Antibody binding to a lipocalin-like protein from Paenibacillus

This site on a Paenibacillus lipocalin-like domain-containing protein poses a problem of mixed chemistry. Acidic and basic side chains lie side by side along its strands, while the neighbouring N-terminal segment alternates polar and hydrophobic residues. An antibody Fv has to cover the greasy parts while replacing the hydrogen bonds that the polar parts would otherwise make with water. All structures and binding outcomes described here were computed by a predictive model, not measured.

Target sequence: MKQLQKEVFGIWRHSYEEDDEDITVFRPAGYSFAPSRGRDRLEIKPDGTFERSVPARGDGLDTISGEWKLEENNQIKFNYDSKGSSPQKVEITECSDDILKVRKV

Starting Fv: VH: EVQLLESGGGLVQPGGSLRLSCAASGFTISKNHMSWVRQAPGKGLEWVSAILPVSGDTYYADSVKGRFTISRDNSKNTLYLQMNSLRAEDTAVYYCAKGGVYLDYWGQGTLVTVSS VL: DIQMTQSPSSLSASVGDRVTITCRASQSVSDLLNWYQQKPGKAPKLLIYAVDYLQSGVPSRFSGSGSGTDFTLTISSLQPEDFATYYCQQFYYNERLTFGQGTKVEIK

A model of the two together, with the target as the first chain:
């Protein structure tokens, strides 16, 4: 059984250049990214909440939040505060102070 | 200032029922992970139940599943624990606590004694 | 079933001593290990979260370490106000929290 690591807490930014099929790759906020118009931001917090910033229509970023729940097999389920948003579940496939990789389930 | 105040403890016979309340102030109960934790006299801490803020999903320790129900009243900012089919081994101080992976705020506790 | 075993169950030490309390998990399911202090007649108080982060207001003489299944709480120089029972607690899937049995620290 894979274990949840404390390094999961913090701010992650989507490194879409490193994505591979169903694997989404995140790097820490201080990572040297190539120039981009926007990158998803994900903050996972130890109080059981999270925030996500995603590209908005036209310009800027939308910040959405909710709760996260650890499930078996190192999976995390995200429930959004916003009405009508479906829960999302991912498996953490790699987590360190330098990288976070997740697989959509 | 975050505060949690439990009430509703007392003496009850085996097989009886009791409802505990936890009045919260300084934060919104429906936006936070909430737990009940109990401590039998002279013993350690035992997690009892939790309720998630967004989904409202509930979780229970195996020792109380089917007998205890956690709930909340968001208009009163109050958490509840309905305890049915009480047993002697349920005798404990019951704490209300706030937090996710750790519990950073605790109430003072309320004593439940189950005895004939 | 994840079980948390603390050692020792009790200890006596003098003011100024270095005190070490260990916590062992029966399986490694997370590194989200927390420590609480409980004084007689009072609710527990969070000391350390996520292995080694000090909670606000906790003196720097308290520290945590460990990973996998073995975790340690250290008090570098024991003070009279540190008389208490200490609990470790692990978080794992389905919102479960599991506490160790406790370690009672008495000041000689």

Numbering is sequential along each chain. Antibody residues carry a VH or VL label, and unlabelled residues belong to the target. At the start, CDR-H2 lay against the strands around E67 and K69, CDR-H3 near P46 and W68, CDR-L1 along Q3 to K6, and CDR-L3 against L70 to E72. Each step was made on the best design so far and compared with it.

The first step, VH P53F, was predicted to diminish binding sharply. The CDR-H2 proline had rested against E67, and with phenylalanine the complex could not be modelled reliably. The loop may have needed proline's rigidity or lacked room for an aromatic ring.

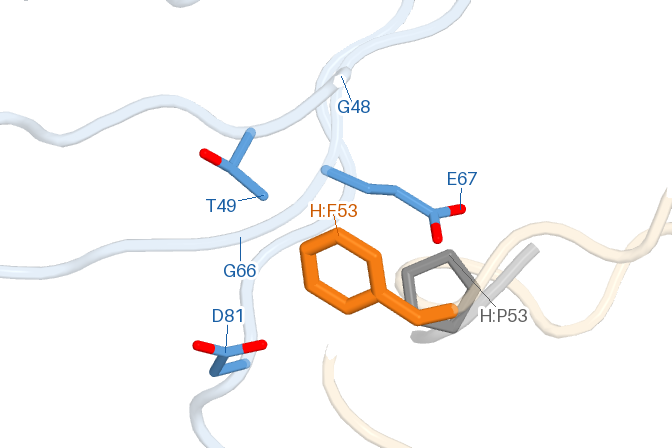
VH P53F laid onto the earlier design's pose near target G66, E67 and D81, with the old side chain gray, the new one orange and target residues blue. Each close-up shows one of several predicted models, with close polar atoms joined by dashes; the text follows the consensus of the predictions, so the two can differ.

With VH L52Y, predicted affinity increased, and the mutation was kept. Leucine had touched only E67, whereas tyrosine lay against both E67 and K69. A flat ring with a polar tip plausibly suited the aliphatic stems and charged ends of this pair. VH D57 also gained a salt bridge to K69, although VH Y59 stopped packing on that lysine. CDR-H3 picked up D47, while VH V101 gave up its contact with F9 and its backbone hydrogen bond to P46.

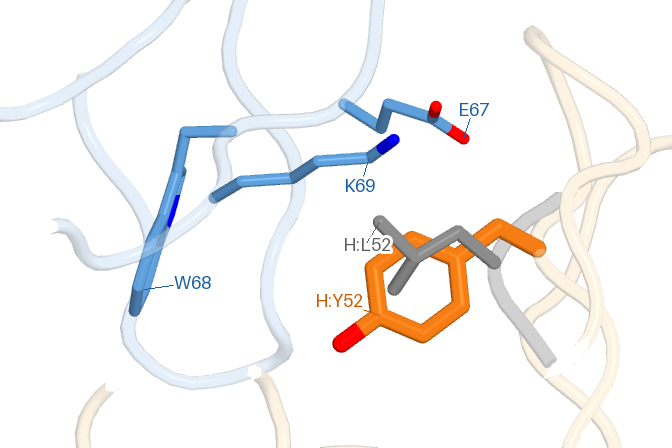
VH L52Y beside target E67, W68 and K69.

VH V54R was predicted to be severely damaging. Valine had nestled among G66, E67, N79 and D81. Arginine kept the backbone hydrogen bond to E67 and formed a salt bridge with D81, but lost the packing on the other three, and VH H33 left G48. An exposed charge pair apparently could not replace a compact fit.

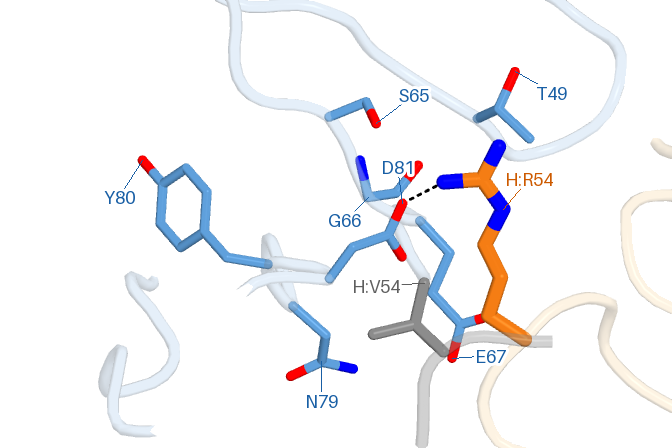
VH V54R among target G66, E67, N79 and D81.

The combination of VH D57N with VL D31N/Y53K/Y92F was predicted to bind far worse. It removed the charge that paired VH D57 with K69 and altered VL D31, which had run along L4, Q5 and K6. Both VL tyrosines had only grazed the target. No dependable structure emerged, so the loss could not be traced to any one mutation.

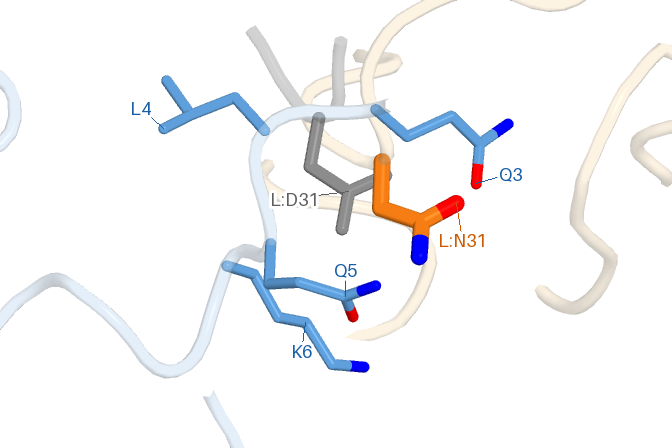
VL D31N beside target Q3, L4, Q5 and K6.

Predicted affinity decreased with VH V54H. Histidine preserved more of valine's contacts than arginine had, retaining G66, E67 and D81, but it too lost N79. Next door, VH S55 lost its backbone hydrogen bond to E67. Both results suggested a spot better suited to a small branched side chain.

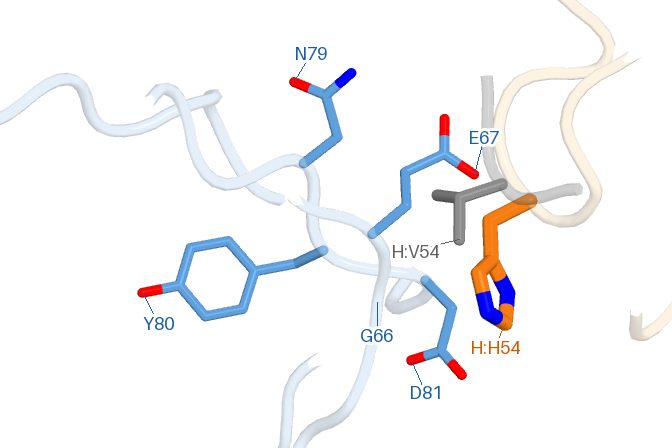
VH V54H among target G66, E67, N79 and D81.

VH V101R was predicted to diminish binding. Valine at this CDR-H3 position had packed on D47, and arginine added G48, W68 and a hydrogen bond to the W68 backbone. The richer contacts did not explain the result, though confining a flexible, charged side chain may have cost more than they returned.

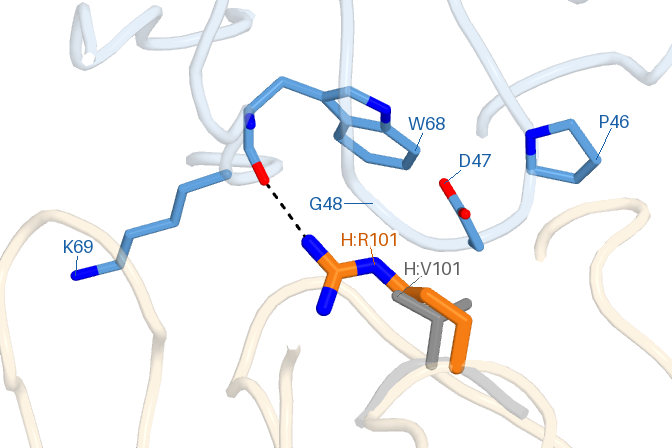
VH V101R near target D47, G48 and W68.

Pairing VH Y59H with VL D31N caused a large decrease in predicted affinity. Histidine kept the tyrosine's hydrogen bond to K69. Asparagine removed a negative charge close to E7 and kept the backbone pairing with L4, but lost the packing on Q5 and K6 and the hydrogen bond to the K6 backbone. VL S30 also let go of L4. A looser hold on the N-terminal segment was a plausible cause, although neither mutation was tested alone.

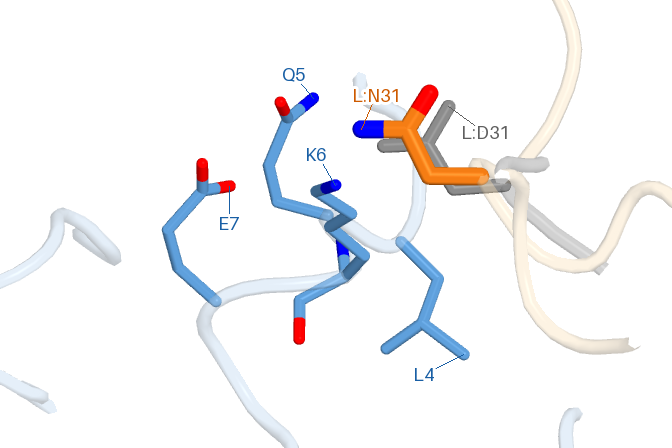
VL D31N alongside target L4, Q5, K6 and E7.

VH Y59P/Y102R together with VL L32F/N94D was predicted to be highly damaging, and the binding mode became uncertain. Proline could not supply VH Y59's hydrogen bond to K69, and arginine replaced a ring that had rested on P46 and D47. Phenylalanine put extra bulk where VL L32 had fitted among L4, F9 and W68, while VL N94 had hardly reached L70. Any of these changes could have contributed.

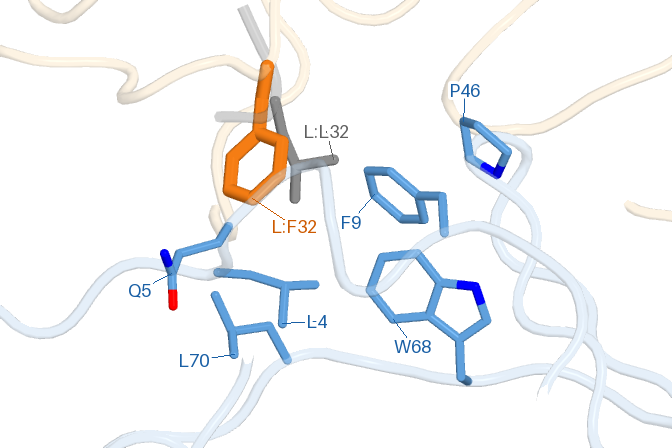
VL L32F near target L4, F9 and W68.

The VL S30A variant was predicted to bind worse. Alanine still packed on L4, but the serine's hydrogen bonds to Q3 and the L4 backbone were gone. Since only a hydroxyl had been removed, this was good evidence that those polar contacts mattered.

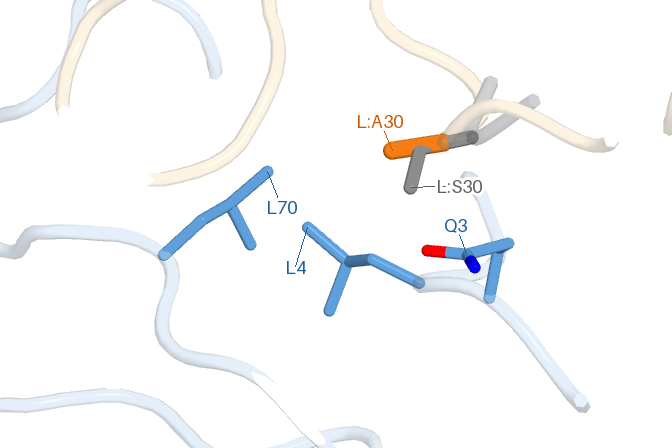
VL S30A beside target Q3 and L4.

VH H33T with VL D31L was predicted to diminish binding greatly. The shorter threonine did not maintain histidine's contact with G48. Leucine retained the backbone pairing with L4 but none of aspartate's contacts with Q5 and K6, and VH S55 lost its backbone bond to E67. New packing elsewhere, on E67, W68 and Y80, apparently did not compensate for losses in both chains.

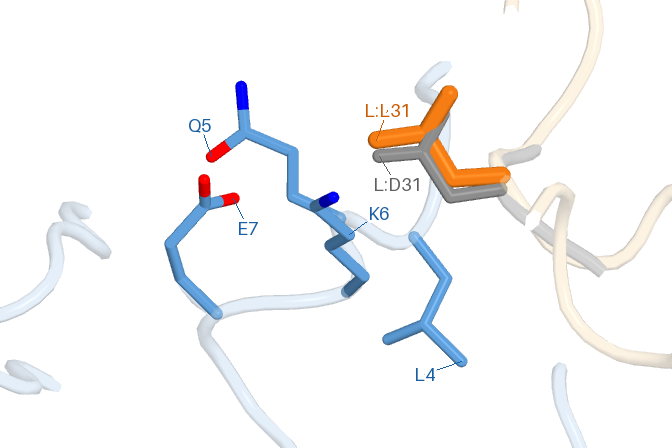
VL D31L alongside target L4, Q5, K6 and E7.

For VH V54Q/D57Q, predicted affinity decreased steeply, and no trustworthy placement of the Fv was found. The pair replaced both the compact valine and the charged partner of K69 with longer, neutral amides. The outcome agreed with the earlier losses at VH position 54, but the shares of the two mutations were unknown.

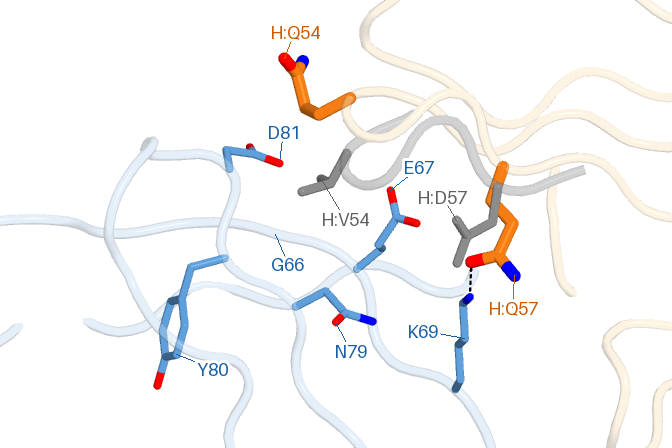
VH V54Q/D57Q near target E67, K69, N79 and D81.

VH G100V/V101I was predicted to be advantageous, and both mutations were carried forward. VH position 100 made no lasting target contact as either glycine or valine. Isoleucine packed on W68 where valine had touched D47, while VL L32 lost its own contact with W68. Arginine had also reached this tryptophan, so an uncharged hydrophobe may simply have been the better partner. VH V100 could equally have helped by stiffening the loop, and the two effects were not separated.

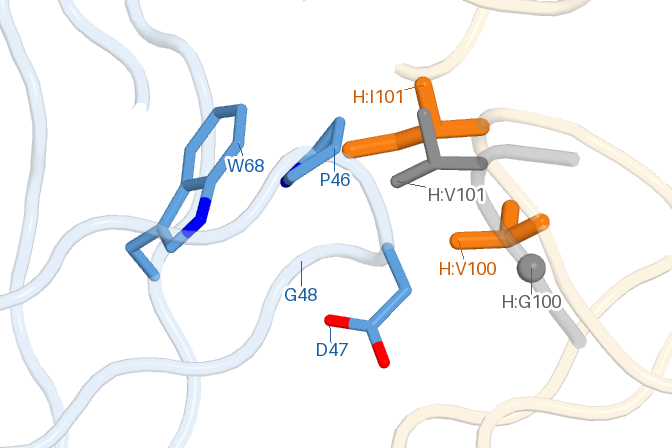
VH G100V/V101I near target P46, D47 and W68.

VL V29S/D31Q/F91V/Y93L was predicted to bind worse. The serine gained a backbone pairing with L4, and the glutamine kept the hydrogen bonds to L4 and K6 but no longer packed on Q5 and K6. The valine lost phenylalanine's marginal touch on L70, while the leucine still covered L70 to E72 and added a backbone bond to K69. Hydrogen bonds from VH Y59 to K69 and from VL S30 to Q3 disappeared. With gains and losses so mixed, no single cause stood out.

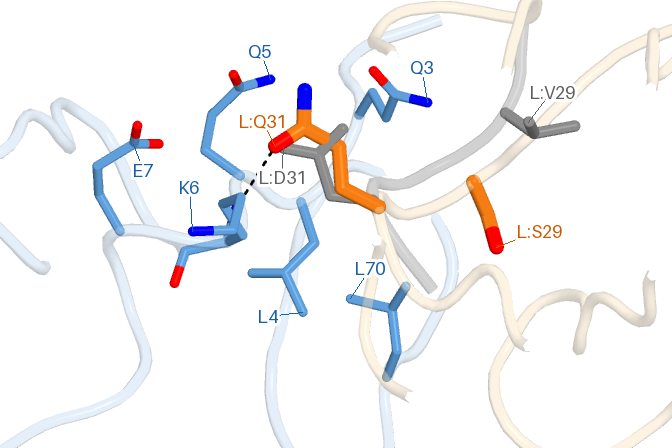
VL V29S/D31Q beside target Q3, L4, Q5 and K6.

Combining VH D57F with VL Y49V was predicted to be strongly damaging. The aspartate was by then only brushing K69, and phenylalanine found no stable contact. At the framework position, valine packed on P46 as tyrosine had. K69 gained a salt bridge with VL E95 but lost its bond to VH Y59, and VL S28 and S30 lost hydrogen bonds to Q3. These indirect losses may have mattered more than the small changes at the mutated sites.

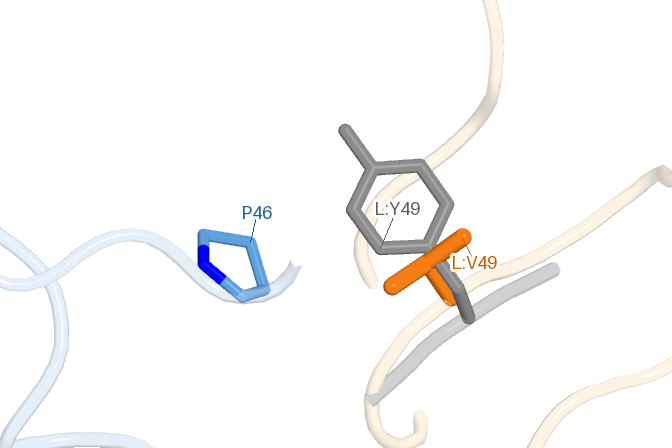
VL Y49V next to target P46.

VH S55K with VL D31S produced a large drop in predicted affinity. VH S55 had hydrogen-bonded to E67, and lysine, despite its complementary charge, made no persistent contact. VH V54 also came away from G66 and E67. The new VL serine kept the pairing with L4 and the packing on Q5 and K6, though not the bond to the K6 backbone. Disruption of CDR-H2 therefore seemed the likelier cause, without being isolated.

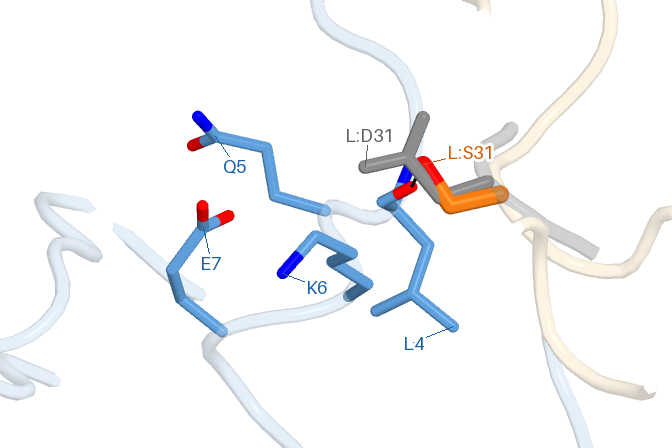
VL D31S alongside target L4, Q5, K6 and E7.

VL Y53R/F91H/Y92S/E95Q was predicted to boost binding, and the set was retained. Arginine hydrogen-bonded to the F9 backbone, where tyrosine had only skimmed K6 and F9. Glutamine packed on K69 and bonded to the L70 backbone, whereas glutamate had scarcely met K69. The histidine and serine, like the aromatics they replaced, made little or no contact. Elsewhere, VH S55 bonded to K69, VL L32 regained W68 and VL A50 packed on F9. The new bonds to the target backbone offered a reasonable explanation, but the credit belonged to the group.

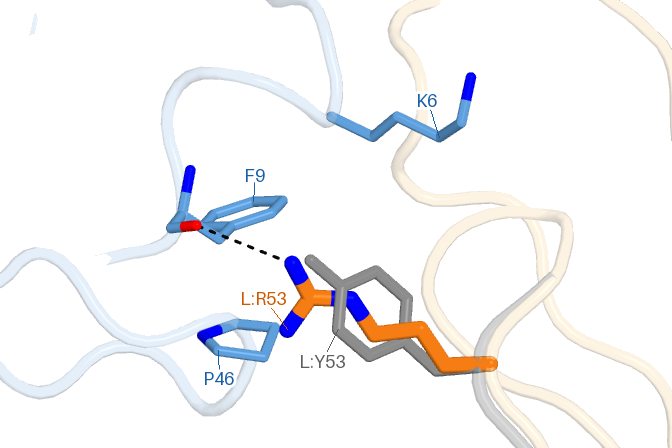
VL Y53R near target K6, F9 and P46.

The best design overall combined VH L52Y/G100V/V101I with VL Y53R/F91H/Y92S/E95Q. It was predicted to bind far better than the starting Fv, with a confidently modelled interface.

Final Fv: VH: EVQLLESGGGLVQPGGSLRLSCAASGFTISKNHMSWVRQAPGKGLEWVSAIYPVSGDTYYADSVKGRFTISRDNSKNTLYLQMNSLRAEDTAVYYCAKGVIYLDYWGQGTLVTVSS VL: DIQMTQSPSSLSASVGDRVTITCRASQSVSDLLNWYQQKPGKAPKLLIYAVDRLQSGVPSRFSGSGSGTDFTLTISSLQPEDFATYYCQQHSYNQRLTFGQGTKVEIK

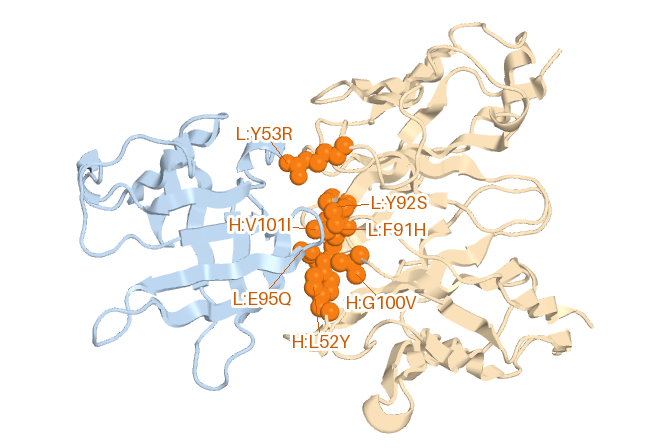
The final complex, with the target pale blue, the Fv pale orange and side chains that differ from the start shown as orange spheres.

On the strands, the predictions favored a tyrosine at VH 52 spanning E67 and K69, followed by proline at VH 53 and a compact valine at VH 54. These preferences rested on single mutations. VH S55, D57 and Y59 supplied polar partners for the same charged pair, and VL Y93 covered L70 to E72. Around L4, F9 and W68, the favored design used aliphatic side chains at VH 101 and VL 32.

Along the N-terminal segment, the predictions favored a hydroxyl at VL 30, and the best design kept VL D52 paired with K6. Every variant that replaced VL D31 was predicted to bind worse despite that residue's closeness to E7, though each carried other mutations. Polar side chains reaching the F9 and L70 backbones, as VL R53 and Q95 did, were favored as part of a set. The changes to avoid were bulk at VH 53 and 54, loss of the hydrogen bonds to Q3 and L4, and long basic residues at VH 54, 101 and probably 55, even with target acids close by.